# Side-chain edits in a minibinder against a DUF1993 protein

The target was a DUF1993 domain-containing protein from Pseudomonadota.

Target sequence: MITMTELTIEPLKRGLQQMSGYLDHAQKHIIDYGIAPDSLLAARLAPGMMTFSAQVQRASDNAKNGVARLTGTVAPVFPNTEADIEQLKTRLGNTAKHLATLTGEDFAGAERRLIQLRFLSINGDMTGFEYLTRFLLPNFYFHIATAHAILRHQGVAIGKKEYLGPLH

Starting binder: MTRRVEFLVRRFGYDMFFDLTEDADNRGIDPELVERVALDLARARPRGRITADQIDAATRRALAA

This is the structural model for those sequences.
Amino acid sequence: MITMTELTIEPLKRGLQQMSGYLDHAQKHIIDYGIAPDSLLAARLAPGMMTFSAQVQRASDNAKNGVARLTGTVAPVFPNTEADIEQLKTRLGNTAKHLATLTGEDFAGAERRLIQLRFLSINGDMTGFEYLTRFLLPNFYFHIATAHAILRHQGVAIGKKEYLGPLH
Amino acid sequence: MTRRVEFLVRRFGYDMFFDLTEDADNRGIDPELVERVALDLARARPRGRITADQIDAATRRALAA
Repeated sequence: MITMTELTIEPLKRGLQQMSGYLDHAQKHIIDYGIAPDSLLAARLAPGMMTFSAQVQRASDNAKNGVARLTGTVAPVFPNTEADIEQLKTRLGNTAKHLATLTGEDFAGAERRLIQLRFLSINGDMTGFEYLTRFLLPNFYFHIATAHAILRHQGVAIGKKEYLGPLH
Repeated sequence: MTRRVEFLVRRFGYDMFFDLTEDADNRGIDPELVERVALDLARARPRGRITADQIDAATRRALAA
């Protein structure tokens, strides 16, 4: 039987790893083409969408706060203060370290836990399973895909392979 | 969705308000504060451009008050 732990932690860990890989490609691109790092960090696809650096911060927050909601634990607070690629990579590493502290015991009963979100158009109760499958994973991967798209639009050499990661 | 939220989404875009209010909630800040701050900014500049950074800065000022 597949557990809530497996369905939650493995996709989040994998996505954080792929996002960190995007940052490696972005750093190489900055060096190879003499790009101003701030211009890449501040790039966005549209005026109403968040910047590349914010997409990384959002993916981090979704991972650590998502597991906190599912387990009833307290997530660490990461200020949105990153100013370069290395600081963003450190944030992703710290997020992954936090995920690694959670155990199968922390996820006991998580699929049935009532989750209430208090922001904008999401105002109601979900079970942990509904939260995971309808909000957390889709929202997490929205930010990963958007970060990927911003970098690709800026000319960074990444594609579907970097988004999906190894499939074996 | 309330008339206030509908107005703000129409004025600023759904994605920006979703992300700003989600970020507030993730940090233990009442998302309604972000909505009120955004409404005040929109009233002060009914046709002007207002950025996410301006809403964030105004939210931080409101928290310090």

All structures and outcomes below were computed, and no binding measurement supports them.

## 1. Leu17 and Asp26

The first candidate changed binder phenylalanine 17 to leucine and asparagine 26 to aspartate. Phe17 had rested against target Leu120, while Asn26 touched target Asn65 and hydrogen-bonded to target Arg69.

It ranked higher than the starting design and became the parent, the base for further edits. Leu17 kept its contact, and Asp26 formed a hydrogen bond with Asn65 and a salt bridge with Arg69. Charge pairing plausibly helped, although neither edit was tested alone.

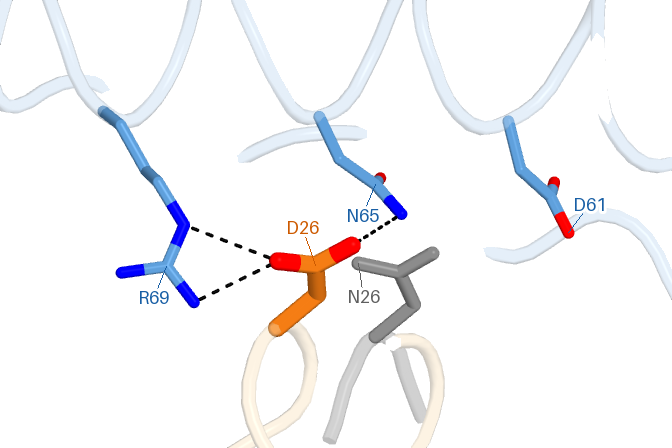
Asparagine 26 to aspartate, with the old side chain gray, the new one orange, and target Asp61, Asn65 and Arg69 blue. Each close-up shows one of several predicted models, with close polar atoms joined by dashes; a bond that most other predictions lack is treated as absent in the text.

## 2. Glu19 and Lys53

The binder edits were aspartate 19 to glutamate and aspartate 53 to lysine. Asp19 had formed a salt bridge with target Arg58, whereas Asp53 had no stable target partner.

The candidate ranked lower, and the parent was kept. Glu19 retained the bridge and reached target Met50, while Lys53 stayed unengaged. These contacts did not explain the decline.

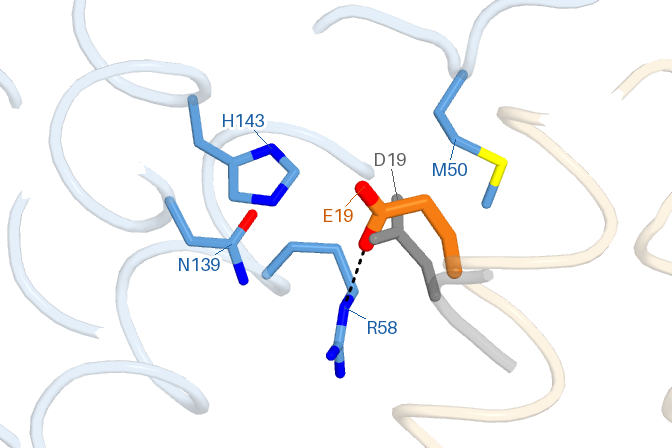
Aspartate 19 to glutamate, with target Met50, Arg58, Asn139 and His143.

## 3. Trp12 and Ala16

This candidate changed phenylalanine 12 to tryptophan and methionine 16 to alanine. Phe12 had grazed target Gly48, and Met16 had lain against target Met50.

It underperformed the parent in silico and was dropped. Trp12 still only grazed Gly48, with which Ala16 made a backbone hydrogen bond. Losing the packing between the methionines may have been costly.

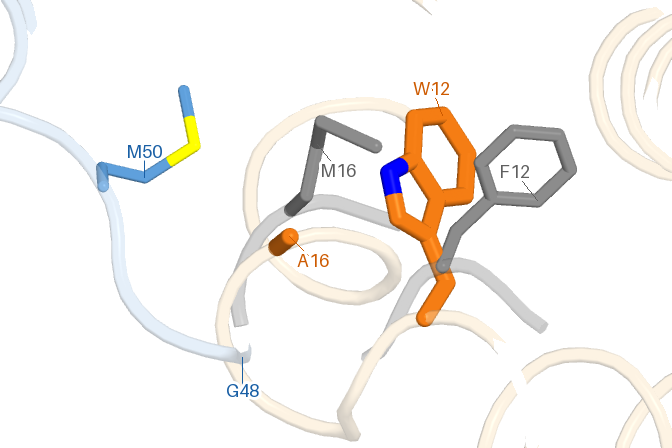
Methionine 16 to alanine and phenylalanine 12 to tryptophan, with target Gly48 and Met50.

## 4. Arg14 and Glu26

Tyrosine 14 to arginine was paired with aspartate 26 to glutamate. Tyr14 had contacted target Leu120, and Asp26 had engaged target Asn65 and Arg69.

The pair ranked far lower and was discarded. No reliable bound arrangement emerged, so new contacts could not be assigned. A charge beside hydrophobic Leu120, or an overlong acid at binder position 26, could have been responsible.

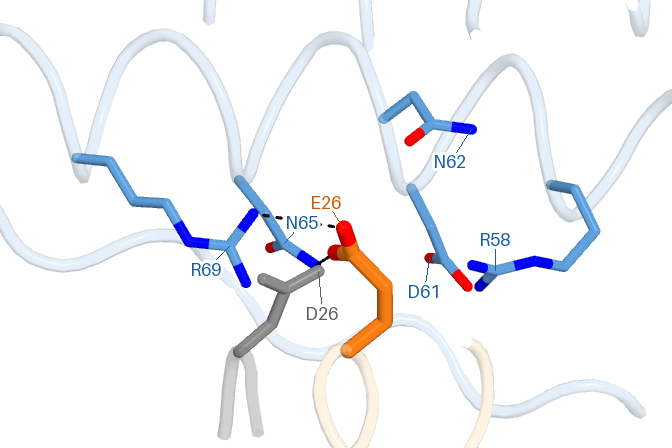
Aspartate 26 to glutamate, with target Arg58, Asn65 and Arg69.

## 5. Ile14 and Val35

Next came tyrosine 14 to isoleucine and glutamate 35 to valine. Tyr14 had packed against target Leu120, which binder Glu35 only brushed.

The candidate ranked lower, leaving the parent in place. Ile14 scarcely reached Leu120, and Val35 had no lasting target contact. The shorter, branched isoleucine probably covered the leucine less well than the ring had.

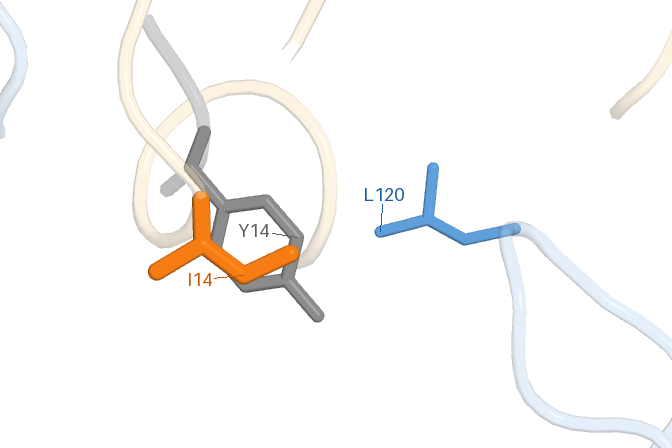
Tyrosine 14 to isoleucine, with target Leu120.

## 6. Glu49 and Arg56

The edits were arginine 49 to glutamate, in a binder loop, and aspartate 56 to arginine, in helix 4. Neither original residue had consistently touched the target.

This candidate outperformed the parent in silico and replaced it. Glu49 formed a salt bridge with target Arg44, and Arg56 lightly touched target Met50 and Asn80. Binder Arg27 also gained a bridge to target Asp61. The charge reversals likely extended the interface, though their contributions were not separated.

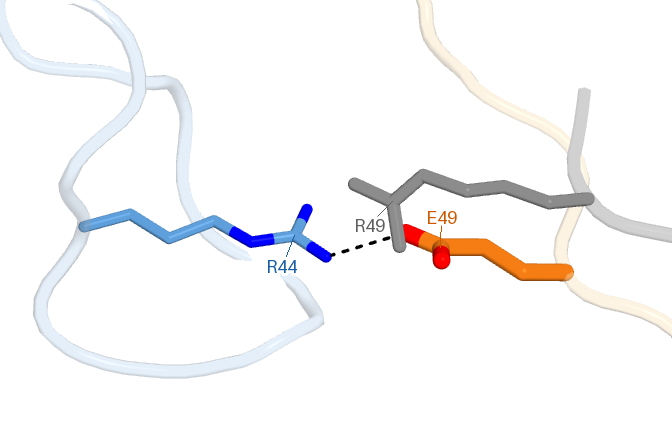
Arginine 49 to glutamate, with target Arg44.

## 7. Tyr21 and His27

Threonine 21 to tyrosine accompanied arginine 27 to histidine. Thr21 had touched target Phe119. Arg27 had bridged to target Asp61 and hydrogen-bonded to the target Phe78 backbone, but sat near like-charged target Arg91.

The ranking was essentially unchanged, so the parent stayed. Tyr21 added target Leu120, while His27 hydrogen-bonded to target Asp61 and Asn80 and leaned on target Pro79. New contacts and reduced repulsion may have offset the lost salt bridge.

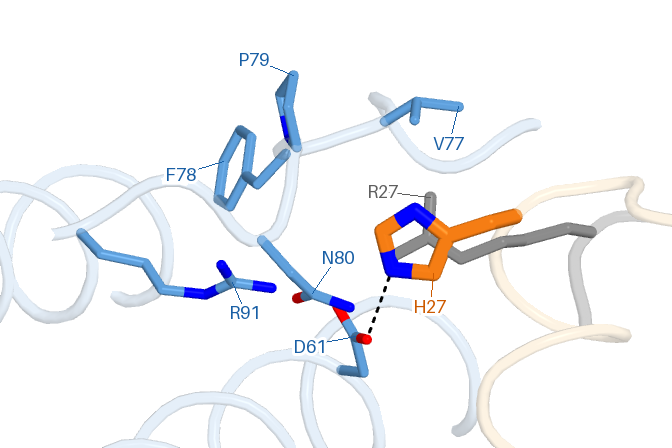
Arginine 27 to histidine, with target Asp61, Phe78, Pro79, Asn80 and Arg91.

## 8. Glu15 and Ala40

This candidate combined aspartate 15 to glutamate with aspartate 40 to alanine. Asp15 had rested on target Met49, and Asp40 had no regular target contact.

It ranked lower and was set aside. Glu15 additionally reached target Phe142, while Ala40 remained unengaged. Pushing a carboxylate toward a nonpolar ring may have carried a desolvation cost.

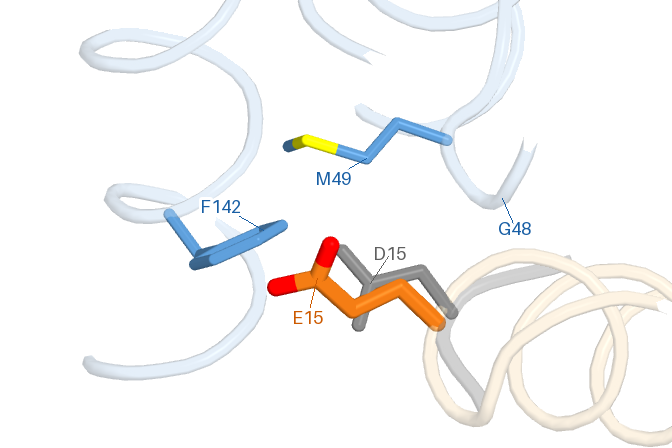
Aspartate 15 to glutamate, with target Gly48, Met49 and Phe142.

## 9. Leu21 and Ser26

The edits were threonine 21 to leucine and aspartate 26 to serine. In the parent, Thr21 touched target Phe119, and Asp26 hydrogen-bonded to target Asn65 and bridged to target Arg58 and Arg69.

The candidate underperformed heavily in silico and was rejected. Leu21 added target Leu120, and Ser26 kept the hydrogen bond but neither salt bridge. The missing negative charge was the likelier cause.

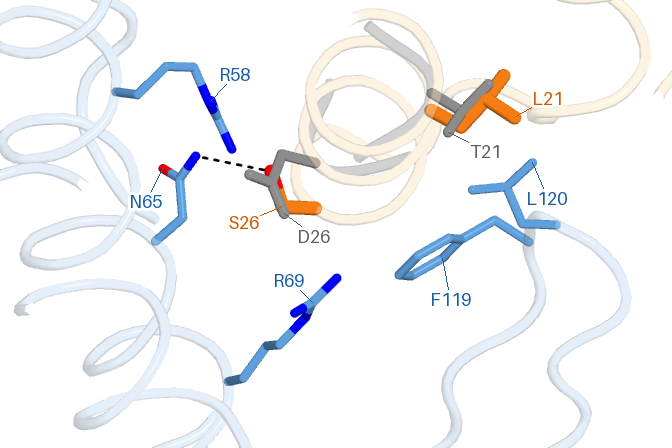
Aspartate 26 to serine and threonine 21 to leucine, with target Arg58, Asn65, Arg69, Phe119 and Leu120.

## 10. Phe14 and Glu19

Tyrosine 14 to phenylalanine was combined with aspartate 19 to glutamate. Tyr14 had contacted target Leu120, and Asp19 target Met50 and Arg58.

This pair ranked far lower and was not kept. Phe14 still met Leu120, and Glu19 bridged to Arg58 and hydrogen-bonded to target His143. However, binder Asp15 and Met16 lost their packing against target Met49 and Met50. The same losses had occurred in candidate 2, suggesting that the longer acid disturbed this end of helix 2. The missing tyrosine hydroxyl may also have mattered.

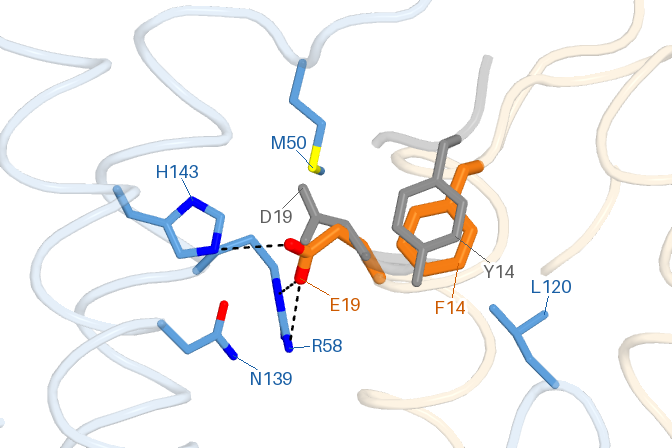
Aspartate 19 to glutamate and tyrosine 14 to phenylalanine, with target Met50, Arg58, Leu120 and His143.

## 11. Ile18 and Gln22

This candidate changed phenylalanine 18 to isoleucine and glutamate 22 to glutamine. Phe18 had nestled among target Phe119, Leu120, Ile122 and Phe135. Glu22 had touched both of those phenylalanines, bridged to target Arg58 and hydrogen-bonded to target Asn139.

It ranked lower, and the parent remained. Gln22 hydrogen-bonded to target Arg58, Asn62 and Asn139, but Ile18 fell short of Phe135, perhaps leaving the hydrophobic patch underfilled.

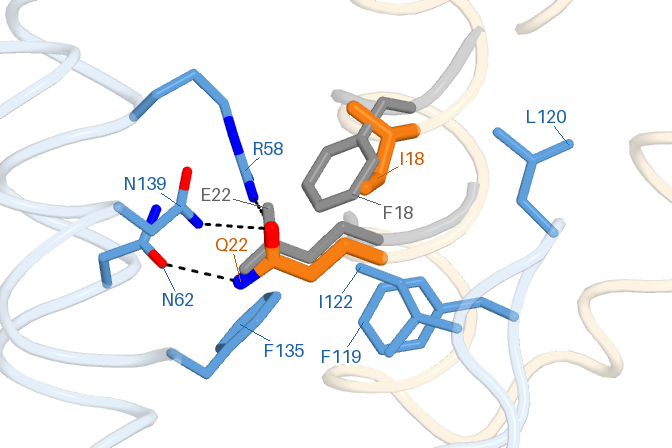
Glutamate 22 to glutamine and phenylalanine 18 to isoleucine, with target Arg58, Phe119, Leu120, Phe135 and Asn139.

## 12. Met15 and Met21

Aspartate 15 to methionine came with threonine 21 to methionine. The original residues had touched target Met49 and Phe119, respectively.

Together the edits underperformed in silico and were dropped. Met15 traded Met49 for target Phe142, and Met21 added target Leu120. Binder Val5, Met16 and Asp19 each lost a contact, so the longer side chains may have merely redistributed the packing.

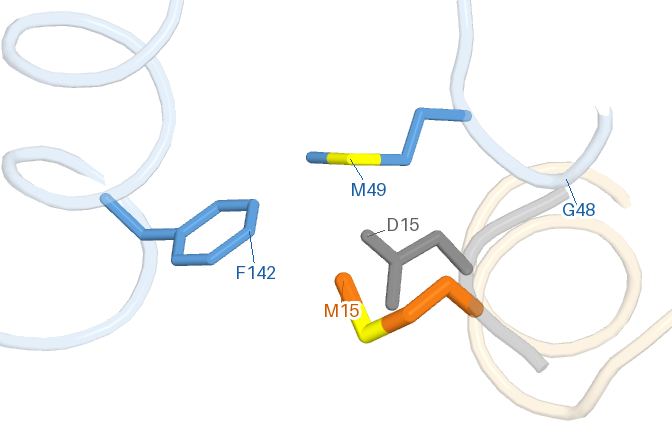
Aspartate 15 to methionine, with target Gly48, Met49 and Phe142.

## 13. Tyr5 and Asp22

The edits were valine 5 to tyrosine and glutamate 22 to aspartate. Val5, in helix 1, had touched target Leu120, and Glu22 target Arg58, Phe119, Phe135 and Asn139.

The candidate ranked far lower and was discarded. Both positions kept their partners, and Asp22 added a bridge to target Arg69, so the contacts left the drop unexplained.

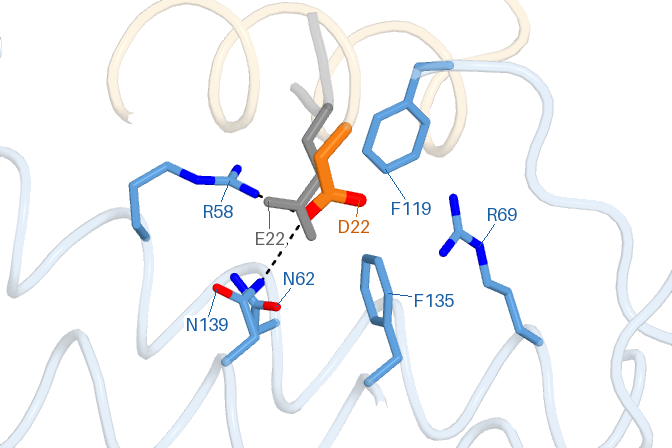
Glutamate 22 to aspartate, with target Arg58, Arg69, Phe119, Phe135 and Asn139.

## 14. Ile12 and Gln22

Phenylalanine 12 to isoleucine was paired with glutamate 22 to glutamine. Phe12 had skimmed target Gly48, while Glu22 had bridged to target Arg58 beside target Phe119 and Phe135.

The candidate ranked higher and became the parent. Ile12 remained peripheral. Gln22 kept the aromatic contacts and hydrogen-bonded to target Arg58, Asn62 and Asn139, while binder Asp19 gained a bridge to Arg58. A neutral amide may be easier than an acid to bury beside rings. Candidate 11 also carried Gln22, so the opposite outcomes pointed to a cost from Ile18, a benefit from Ile12, or both.

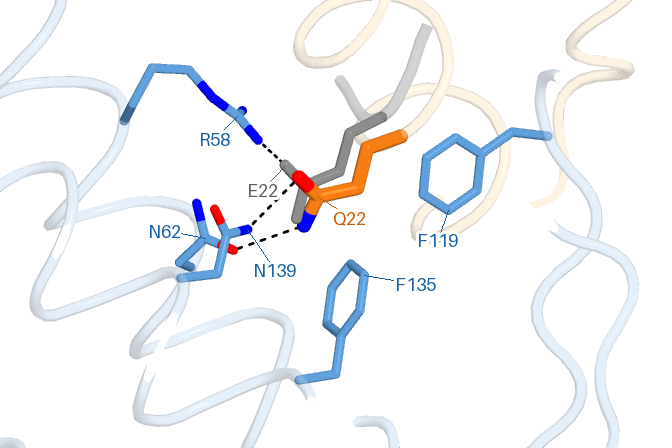
Glutamate 22 to glutamine, with target Arg58, Asn62, Phe119, Phe135 and Asn139.

## 15. Ile19 and Lys35

This candidate changed aspartate 19 to isoleucine and glutamate 35 to lysine. Asp19 had paired with target Arg58, and Glu35 had brushed target Leu120.

It underperformed in silico and was not retained. Ile19 lay against target Met50, Arg58 and His143, and Lys35 found no stable target partner. Nonpolar packing probably failed to replace the salt bridge.

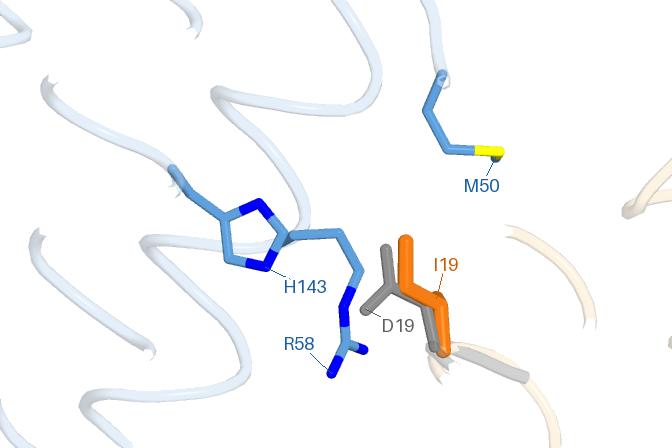
Aspartate 19 to isoleucine, with target Met50, Arg58 and His143.

## 16. Ser13 and Met18

Glycine 13 to serine accompanied phenylalanine 18 to methionine. Gly13, in a loop, had grazed target Gly48, and Phe18 had contacted target Phe119, Leu120, Ile122 and Phe135.

The pair ranked lower, and the parent was kept. Ser13 hydrogen-bonded to the Gly48 backbone, but Met18 lost Ile122. As with isoleucine, incomplete coverage of the patch was a plausible cause, though the loop may also have favored glycine.

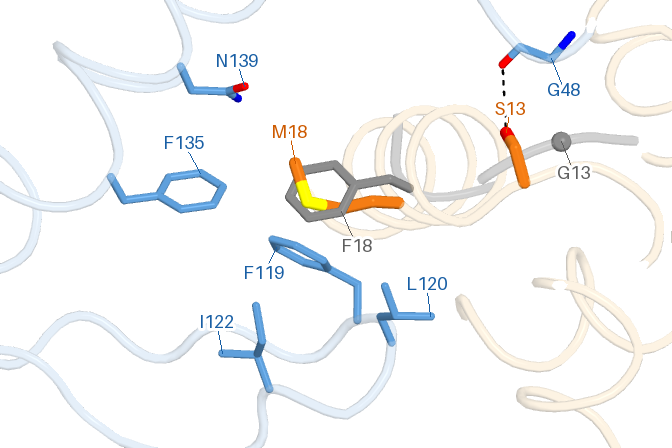
Phenylalanine 18 to methionine and glycine 13 to serine, with target Gly48, Phe119, Leu120, Ile122 and Phe135.

## Final design and target preferences

Candidate 14 was the best overall and ranked far higher than the start, with a confidently predicted interface. It carried Ile12, Leu17, Gln22, Asp26, Glu49 and Arg56.

Final binder: MTRRVEFLVRRIGYDMLFDLTQDADDRGIDPELVERVALDLARARPRGEITADQIRAATRRALAA

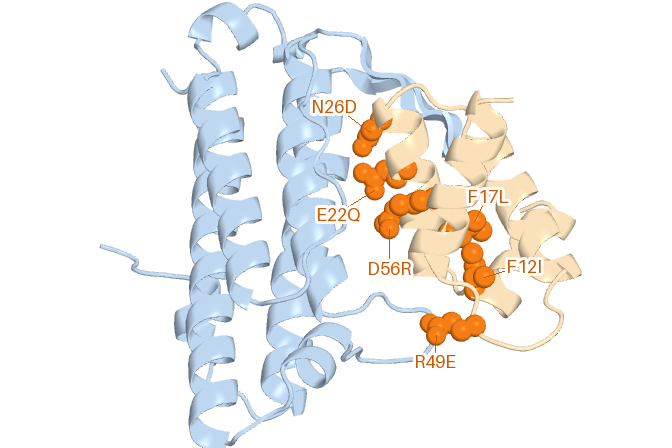
The final complex, with the target pale blue, the binder pale orange and side chains that differ from the start as orange spheres.

Because edits came in pairs, preferences at single positions remained inferences. Binder helix 2 carried most of the interface. There the predictions favored Phe18 against target Phe119, Leu120, Ile122 and Phe135, with Tyr14 and Leu17 on target Leu120 and Met16 on target Met50. They also favored short acids at binder positions 19 and 26, facing target Arg58 and Arg69, and glutamine at position 22, where the polar and aromatic surfaces met. Outside that helix, they supported an acid at position 49, opposite target Arg44.

The predictions argued against replacing binder Tyr14 or Phe18, lengthening or neutralizing Asp19 or Asp26, enlarging Asp15, and shortening the side chains at positions 16 and 22. Extra contacts alone did not reliably raise a design's rank.